Researcher: How does an antibody grip a largely helical surface where a tyrosine and aliphatic side chains lie among charges and exposed backbone? The target is a MerR family transcriptional regulator from Porphyromonadaceae.

Target sequence: MARRLFHRIKEVAHQLGEPVSTIRYWESVFPQISPQTTPKGVRQYTEKDIETFRAIRYLLREKGMTIEGAISQLNIKKTSLELRSDTLCQLRQIRHQLQALREALD

Starting antibody Fv: VH: QVQLVESGGGLVQPGGSLRLSCAASGLTFSNIVMNWVRQAPGKGLEWVSVILKGGDTYYADSVKGRFTISRHNSKNTLYLEMNSLRPEDTAVYYCARGRYRTQVGMAVWGQGTTVTVSS VL: DIQLTQSPSSLSASVGDRVTITCQASQDNTYLINWYQQKPGKAPKLLIYDRRALDTGVPSRFSASGSGTDFTFTISSLQPEDIATYYCQHIYFSDDMIQTFGGGTKVEIK

This is the structural model for those sequences.
């Protein structure tokens, strides 16, 4: 996301359309997720972390994989999955820019 | 080979407190999902609480506010502090952990410790 | 209120019979379903995790499937050592996390 470098758990859950408890659970079962933690113990999520969560959501919700299957897929096909996720992110950013331009012309 | 051994059960009066322990061998607790599950005499399994890899905790509604799950990573020990105990808390209490590496399910169980709440 | 209704509560079958146990969740949500076996006086044993995956060392006569709210556990050919009580278990995700076991199914040999 162009607006923030780090996000908190509630923002991540909101962007994914998943409950906070789902995000906490995925962190526990997916080794590919290792968010930064402040000295006070607060988790911070990068845009890359969010894209990893988007890939996980796709594999579990849309492809119907088991967690073990999704872990394997992330390790083997990471570049392909990242490209699909990046394309969706780019399309969202273009839509936002077009909406902002339209509003500025008024 | 991973083994879990529960302890700290016993007889306690209603309103009393107990602390259960679950000692593990052959594993490190800092990166695993751990659960407490109980079974009342002649009844089915009831989930009690979980502590996740990152330390987040969740509880069944029936024990929320009265029970606290925690772990001590240097001692490889899981705890359940039980306060304001009620007769319906009478059960065998099991600790359990998830599958190796993925942490899904409850793959390794202790033998249980018995808690009886009675006057 | 989150419930997991397991049916039947008990059953009796002959060696070699196909046995089917069902669990129905009270809410239509994608979540993890696990299946456990418990013999009298023993701790439960995980058989199937994540809807359909067999745990290590579990015989292939055990299987499970399902989606949405309806889940099925099958023993394709009942053996004498399969006498036990079987439980389904799911995780429900919201602002909270709640895990629920089904009521159990006691399986006996005729």
């Amino acid at each position: 996301m162009a607006r923030r470098l780090f996000h908190r758990i509630k923002e991540v859950a909101h962007q994914l359309g998943e409950p906070v408890s789902t995000i906490r659970y995925w962190e526990s079962v997916f080794p590919q997720i290792s968010p930064q933690t402040t000295p006070k113990g607060v988790r911070q999520y990068t845009e890359k972390d969010i894209e990893t969560f988007r890939a996980i959501r796709y594999l579990l919700r849309e492809k119907g994989m088991t967690i073990e299957g999704a872990i394997s897929q992330l390790n083997i096909k990471k570049t392909s999955l990242e490209l699909r996720s990046d394309t969706l992110c780019q399309l969202r950013q273009i839509r936002h820019q077009l909406q902002a331009l339209r509003e500025a012309l008024d | 080979q991973v083994q879990l051994v529960e302890s700290g059960g016993g007889l306690v009066q209603p309103g009393g407190s107990l602390r259960l322990s679950c000692a593990a061998s052959g594993l490190t607790f800092s990166n695993i999902v751990m659960n407490w599950v109980r079974q009342a005499p002649g009844k089915g399994l009831e989930w009690v609480s979980v502590i996740l890899k990152g330390g987040d905790t969740y509880y069944a509604d029936s024990v929320k506010g009265r029970f606290t799950i925690s772990r001590h990573n240097s001692k490889n020990t899981l705890y359940l502090e039980m306060n304001s105990l009620r007769p319906e808390d009478t059960a065998v209490y099991y600790c359990a952990r998830g599958r190796y590496r993925t942490q899904v399910g409850m793959a390794v169980w202790g033998q249980g410790t018995t808690v009886t709440v009675s006057s | 209120d989150i419930q997991l209704t397991q049916s039947p509560s008990s059953l009796s079958a002959s060696v070699g019979d196909r046995v089917t146990i069902t669990c129905q969740a009270s809410q239509d949500n994608t979540y993890l379903i696990n299946w456990y076996q418990q013999k009298p006086g023993k701790a439960p044993k995980l058989l199937i995790y994540d809807r359909r995956a067999l745990d290590t060392g579990v015989p292939s006569r055990f299987s499970a499937s399902g989606s949405g709210t309806d889940f099925t556990f099958t023993i394709s050919s009942l053996q004498p050592e399969d006498i036990a009580t079987y439980y389904c278990q799911h995780i429900y995700f919201s602002d909270d996390m709640i895990q629920t076991f089904g009521g159990g199914t006691k399986v006996e040999i005729k």

Modeller: It has to cover the nonpolar patch while giving the polar groups partners. With each chain numbered sequentially, the starting Fv surrounds target Tyr25 with hydrophobic side chains, pairs charges with target Arg24, Arg43 and Glu68, and hydrogen-bonds to the target backbone at Gly64, Met65 and Ile67. All structures and binding effects here come from computation, not measurement.

Researcher: What happens with heavy-chain V33Y+L52Q and light-chain L32V+D50Y?

Modeller: Predicted affinity falls sharply. Heavy-chain Leu52 and light-chain Leu32 normally lie against target Tyr25, while light-chain Asp50 hydrogen-bonds to the backbone of target Ile67. Both kinds of contact may suffer, but the variant has no reliable pose, and no single substitution can be blamed.

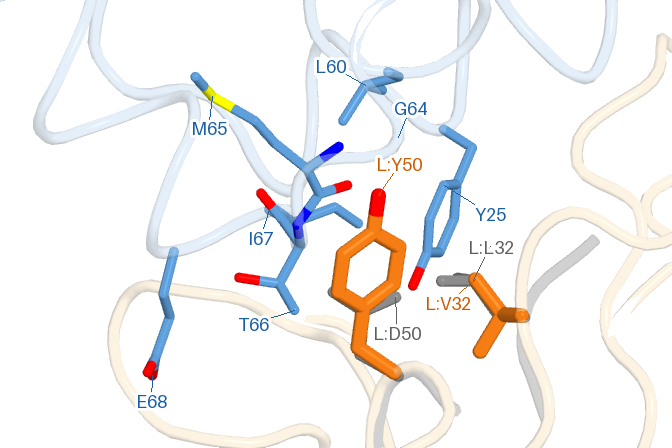
Light-chain D50Y+L32V is laid onto the earlier pose near target Tyr25, Thr66 and Ile67, with old side chains gray, new ones orange and target residues blue. These views use one predicted model apiece and draw its polar contacts as dashes; a bond that most other predictions lack is treated as absent in the text.

Researcher: And heavy-chain G54R+D56N with light-chain Y49G+F93Y?

Modeller: That ranks far lower than the start. It removes the charge that pairs heavy-chain Asp56 with target Arg24 and Arg43, and adds a potentially repulsive arginine nearby. The light-chain Tyr49 side chain, which hydrogen-bonds to target Glu68, also goes. The new arrangement is uncertain.

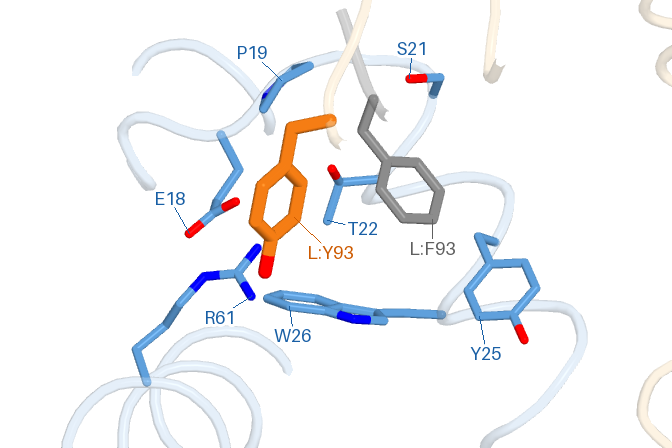
Light-chain F93Y is overlaid on the earlier pose beside target Ser21, Thr22 and Tyr25.

Researcher: How about heavy-chain G55L+Y58L with light-chain Y49A+R51H?

Modeller: The set is computed to be strongly unfavorable. In the starting design, heavy-chain Tyr58 rests on target Ser21, light-chain Tyr49 reaches target Glu68, and light-chain Arg51 hydrogen-bonds to the backbone of target Gly64 and Met65. Shorter replacements may not span those gaps, though no dependable structure shows this.

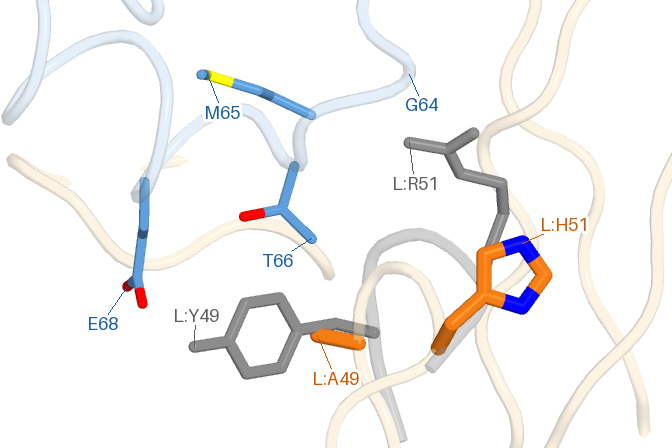
Light-chain R51H+Y49A is placed on the earlier pose near target Gly64, Met65 and Glu68.

Researcher: What comes of heavy-chain L52I+D56G+Q103M with light-chain R51L?

Modeller: It is predicted to impair binding severely. Glycine cannot make the salt bridges of heavy-chain Asp56, and a leucine side chain cannot donate the hydrogen bonds of light-chain Arg51. Either loss could matter, but the pose is unresolved.

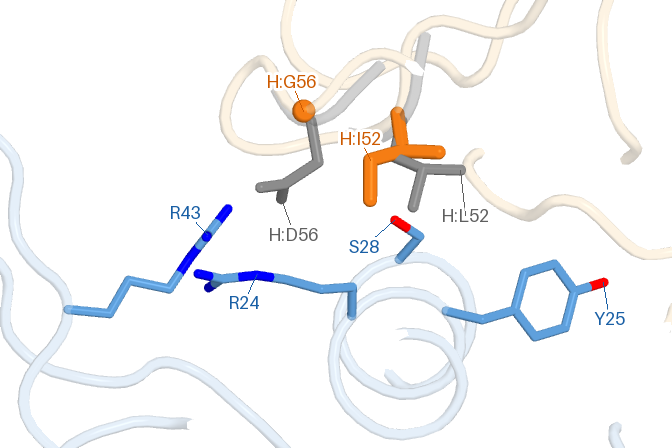
Heavy-chain L52I+D56G is superimposed on the earlier pose by target Arg24, Tyr25 and Arg43.

Researcher: And heavy-chain Q103E with light-chain L32V+I33F+I91D?

Modeller: Predicted affinity drops steeply. Light-chain Leu32 and Ile91 both flank target Tyr25, so shrinking one and charging the other plausibly spoils the ring's nonpolar surroundings. Without a trustworthy pose, the other substitutions cannot be ruled out.

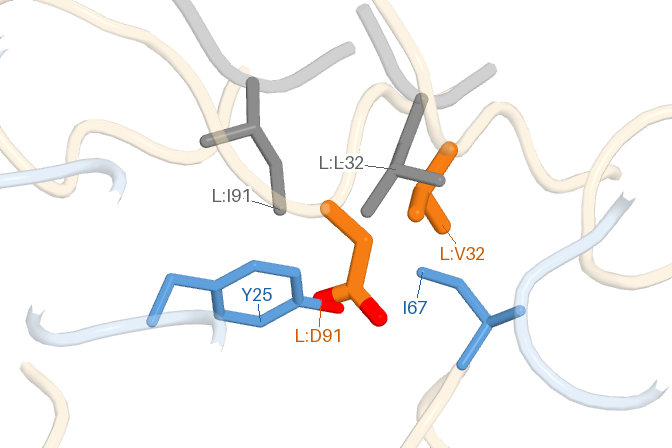
Light-chain L32V+I91D is shown with target Tyr25 and Ile67.

Researcher: What does light-chain F93S, in CDR-L3, do alone?

Modeller: It ranks far lower, so the start remains the best design so far. The phenylalanine ring lies across target Ser21, Thr22 and Tyr25. The variant cannot be placed with confidence, but small, polar serine probably leaves that surface uncovered.

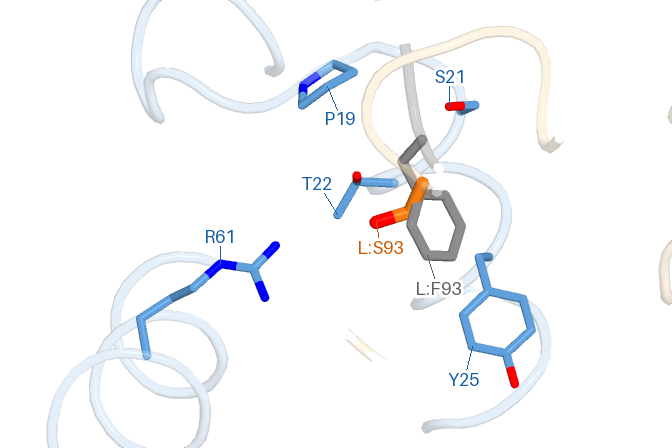
Light-chain F93S is laid onto the earlier pose near target Ser21, Thr22 and Tyr25.

Researcher: And heavy-chain V33I, in CDR-H1?

Modeller: Predicted affinity rises, and the substitution is carried forward. Valine only grazes target Ser28, whereas isoleucine settles against both Ser28 and Tyr25. Its extra carbon seems to fill a gap, outweighing the packing lost between light-chain Tyr49 and target Glu68.

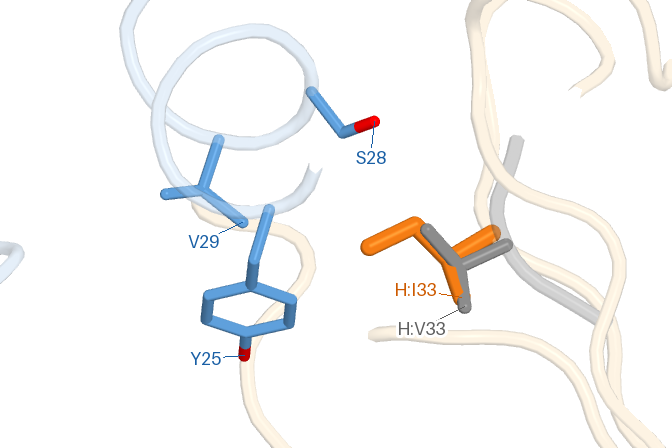
Heavy-chain V33I appears beside target Tyr25, Ser28 and Val29.

Researcher: On that background, what about heavy-chain Y58M with light-chain Y31W+D50T+F93L?

Modeller: This round ranks far below the best design so far. It alters the aromatic contact of light-chain Tyr31 with target Arg61, removes the rings next to target Ser21, and replaces the aspartate facing the backbone of target Ile67. No reliable pose emerges, and the effects cannot be separated.

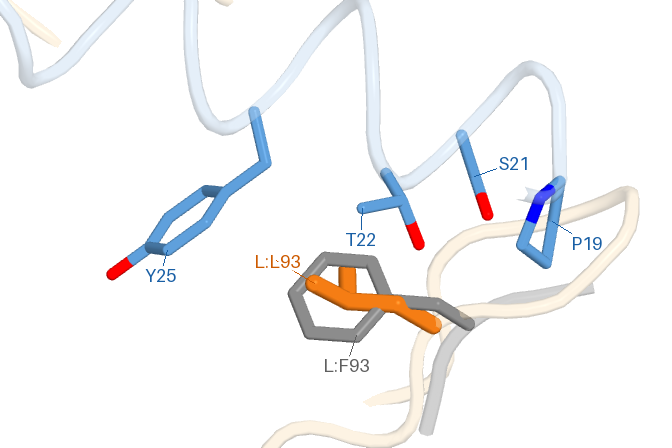
Light-chain F93L is drawn with target Ser21, Thr22 and Tyr25.

Researcher: How does heavy-chain Q103A, in CDR-H3, fare?

Modeller: Predicted affinity is essentially unchanged, and glutamine stays. It leans on target Val29, while alanine only brushes target Tyr25, Ser28 and Val29. Light-chain Leu32 also loses contact with target Ile67. The glutamine side chain apparently contributes little.

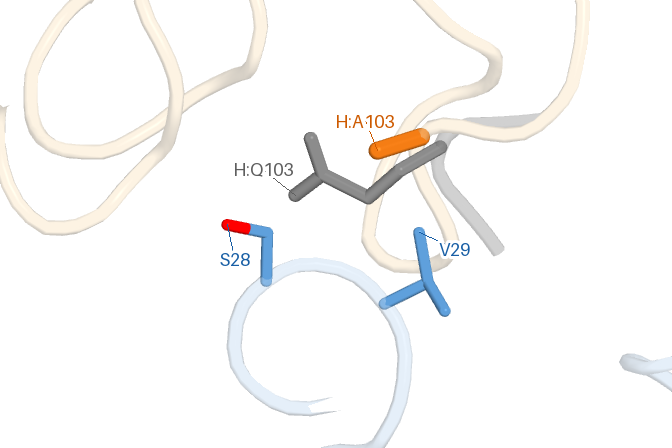
Heavy-chain Q103A is shown near target Ser28 and Val29.

Researcher: And heavy-chain M34S, in CDR-H1?

Modeller: It is computed to be favorable and joins V33I in the best design so far. Neither methionine nor serine makes steady contact with the target, so the contacts do not explain the gain.

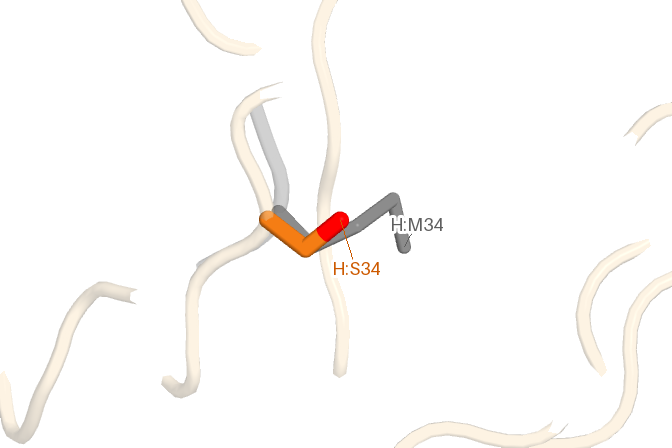
Heavy-chain M34S is shown with no target residue close enough to draw.

Researcher: What about heavy-chain Y58E with light-chain D50S+R52E+F93Q?

Modeller: Binding is predicted to be greatly impaired. Light-chain Arg52 hydrogen-bonds to the backbone of target Gly64, and glutamate lacks its donor groups. The rings against target Ser21 also give way to flexible polar side chains. These are possible causes only, since the bound geometry is unclear.

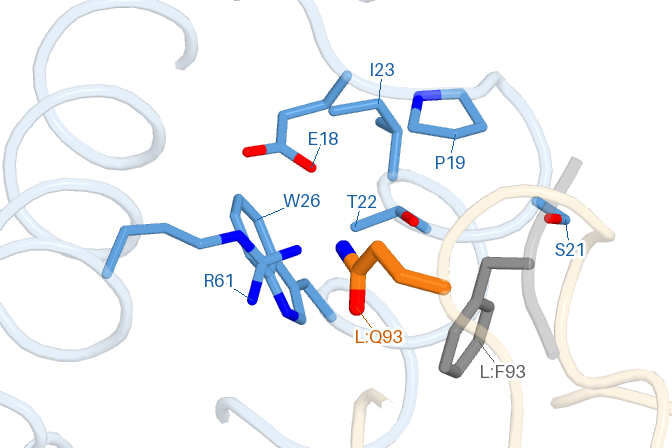
Light-chain F93Q is overlaid on the earlier pose near target Pro19, Ser21 and Thr22.

Researcher: And light-chain D50V by itself, in CDR-L2?

Modeller: It ranks much lower. Aspartate sits against target Thr66 and accepts a hydrogen bond from the backbone of target Ile67. Valine's side chain cannot accept one, so it would probably leave that backbone group unsatisfied, although its pose is uncertain.

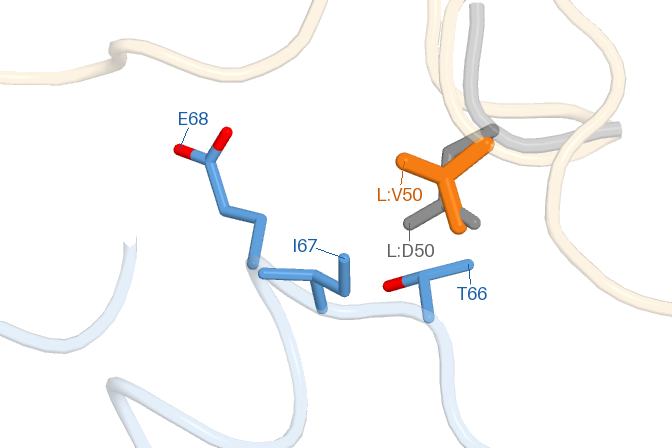
Light-chain D50V appears with target Thr66, Ile67 and Glu68.

Researcher: What follows from heavy-chain G54F+V104Q with light-chain A53S+M97L?

Modeller: Together they are predicted to improve binding, and all are kept. In CDR-H2, heavy-chain Phe54 trades glycine's backbone hydrogen bond to target Arg43 for packing against target Glu27, Pro35 and Arg43. In CDR-H3, heavy-chain Gln104 retains valine's contact with target Ile67, and also touches and hydrogen-bonds to target Tyr25. Light-chain Ser53 now grazes target Thr66, while light-chain Leu97 meets target Tyr25 more lightly than methionine does.

Elsewhere, heavy-chain Tyr100 gains a hydrogen bond to target Glu68 and heavy-chain Thr102 gains contact with target Ile71, though heavy-chain Asp56 comes close to the like charge of target Glu27. The added packing and hydrogen bonds may explain the gain, but no substitution can be credited alone.

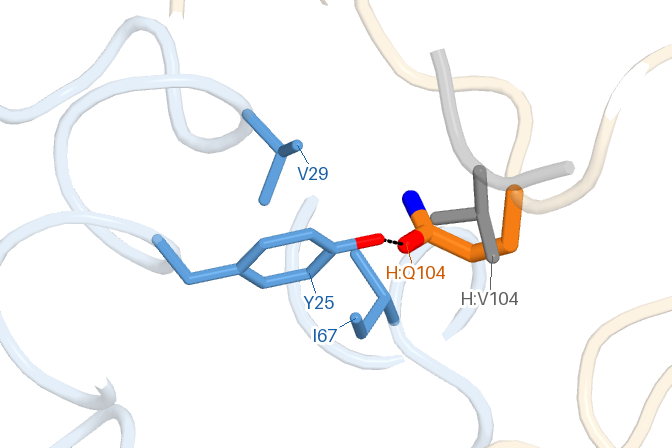
Heavy-chain V104Q is drawn among target Tyr25, Val29 and Ile67.

Researcher: And heavy-chain K53R+D56P+T102E with light-chain L32I?

Modeller: That ranks about level with the best design so far and is not adopted. Heavy-chain Arg53 preserves the contacts with target Ser28, and light-chain Ile32 those with target Tyr25 and Ile67. Heavy-chain Glu102 keeps target Ile71 but loses Pro31, which heavy-chain Arg101 picks up. Heavy-chain Pro56 still touches target Arg24, shedding both the salt bridges and the like charge near target Glu27. Gains and losses may cancel.

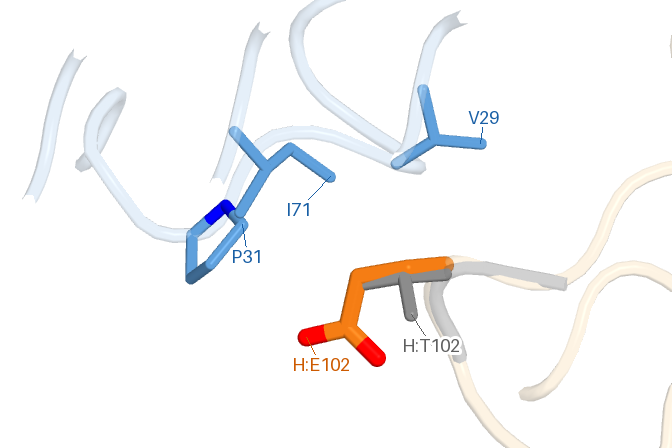
Heavy-chain T102E is shown near target Val29, Pro31 and Ile71, with the old binder laid onto the new pose.

Researcher: What does light-chain I91D, in CDR-L3, do on its own?

Modeller: Predicted affinity falls a long way. Isoleucine's nonpolar contact with target Tyr25 becomes a hydrogen bond from aspartate, while heavy-chain Gln104 loses its own bond to that tyrosine. Heavy-chain Thr102 replaces heavy-chain Tyr100 in bonding to target Glu68 and leaves target Ile71. The new bonds probably cannot repay the lost packing and the cost of burying a charge.

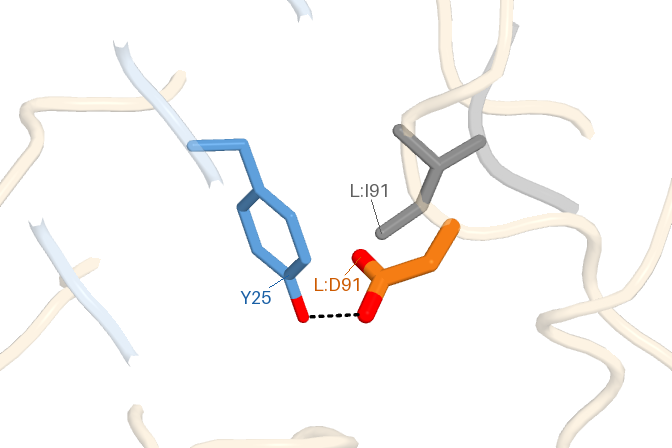
Light-chain I91D is shown beside target Tyr25.

Researcher: Which design is best overall?

Modeller: The one with heavy-chain V33I+M34S+G54F+V104Q and light-chain A53S+M97L. It ranks far higher than the start, and its interface is predicted with confidence.

Final sequence: VH: QVQLVESGGGLVQPGGSLRLSCAASGLTFSNIISNWVRQAPGKGLEWVSVILKFGDTYYADSVKGRFTISRHNSKNTLYLEMNSLRPEDTAVYYCARGRYRTQQGMAVWGQGTTVTVSS VL: DIQLTQSPSSLSASVGDRVTITCQASQDNTYLINWYQQKPGKAPKLLIYDRRSLDTGVPSRFSASGSGTDFTFTISSLQPEDIATYYCQHIYFSDDLIQTFGGGTKVEIK

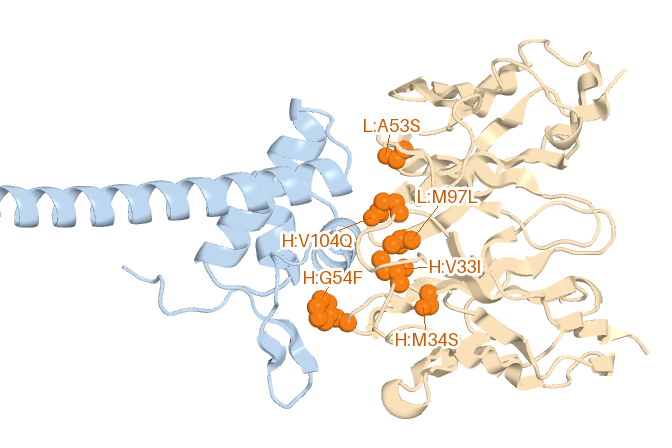
The whole final complex shows the target in pale blue, the binder in pale orange, and side chains that differ from the start as orange spheres.

Researcher: So what does this target want from a binder?

Modeller: The predictions favor a mostly hydrophobic enclosure for target Tyr25, with phenylalanine at light-chain 93, isoleucine at light-chain 91 and heavy-chain 33, and aliphatic neighbors at light-chain 32 and heavy-chain 52. They also favor polar partners for the target backbone from Gly64 to Ile67, especially an acceptor like light-chain Asp50. Light-chain Arg51 and Arg52 supply donors there, though their substitutions come only in groups.

Heavy-chain Phe54 and Gln104 belong to a favorable combination, and heavy-chain Ser34 is favored without steady contact. Heavy-chain 103 tolerates alanine, and the salt bridges of heavy-chain Asp56 appear dispensable in at least one setting. The clearest predicted penalties are all in the light chain: a small polar residue at 93, a nonpolar one at 50, or a negative charge at 91, even when it makes a hydrogen bond.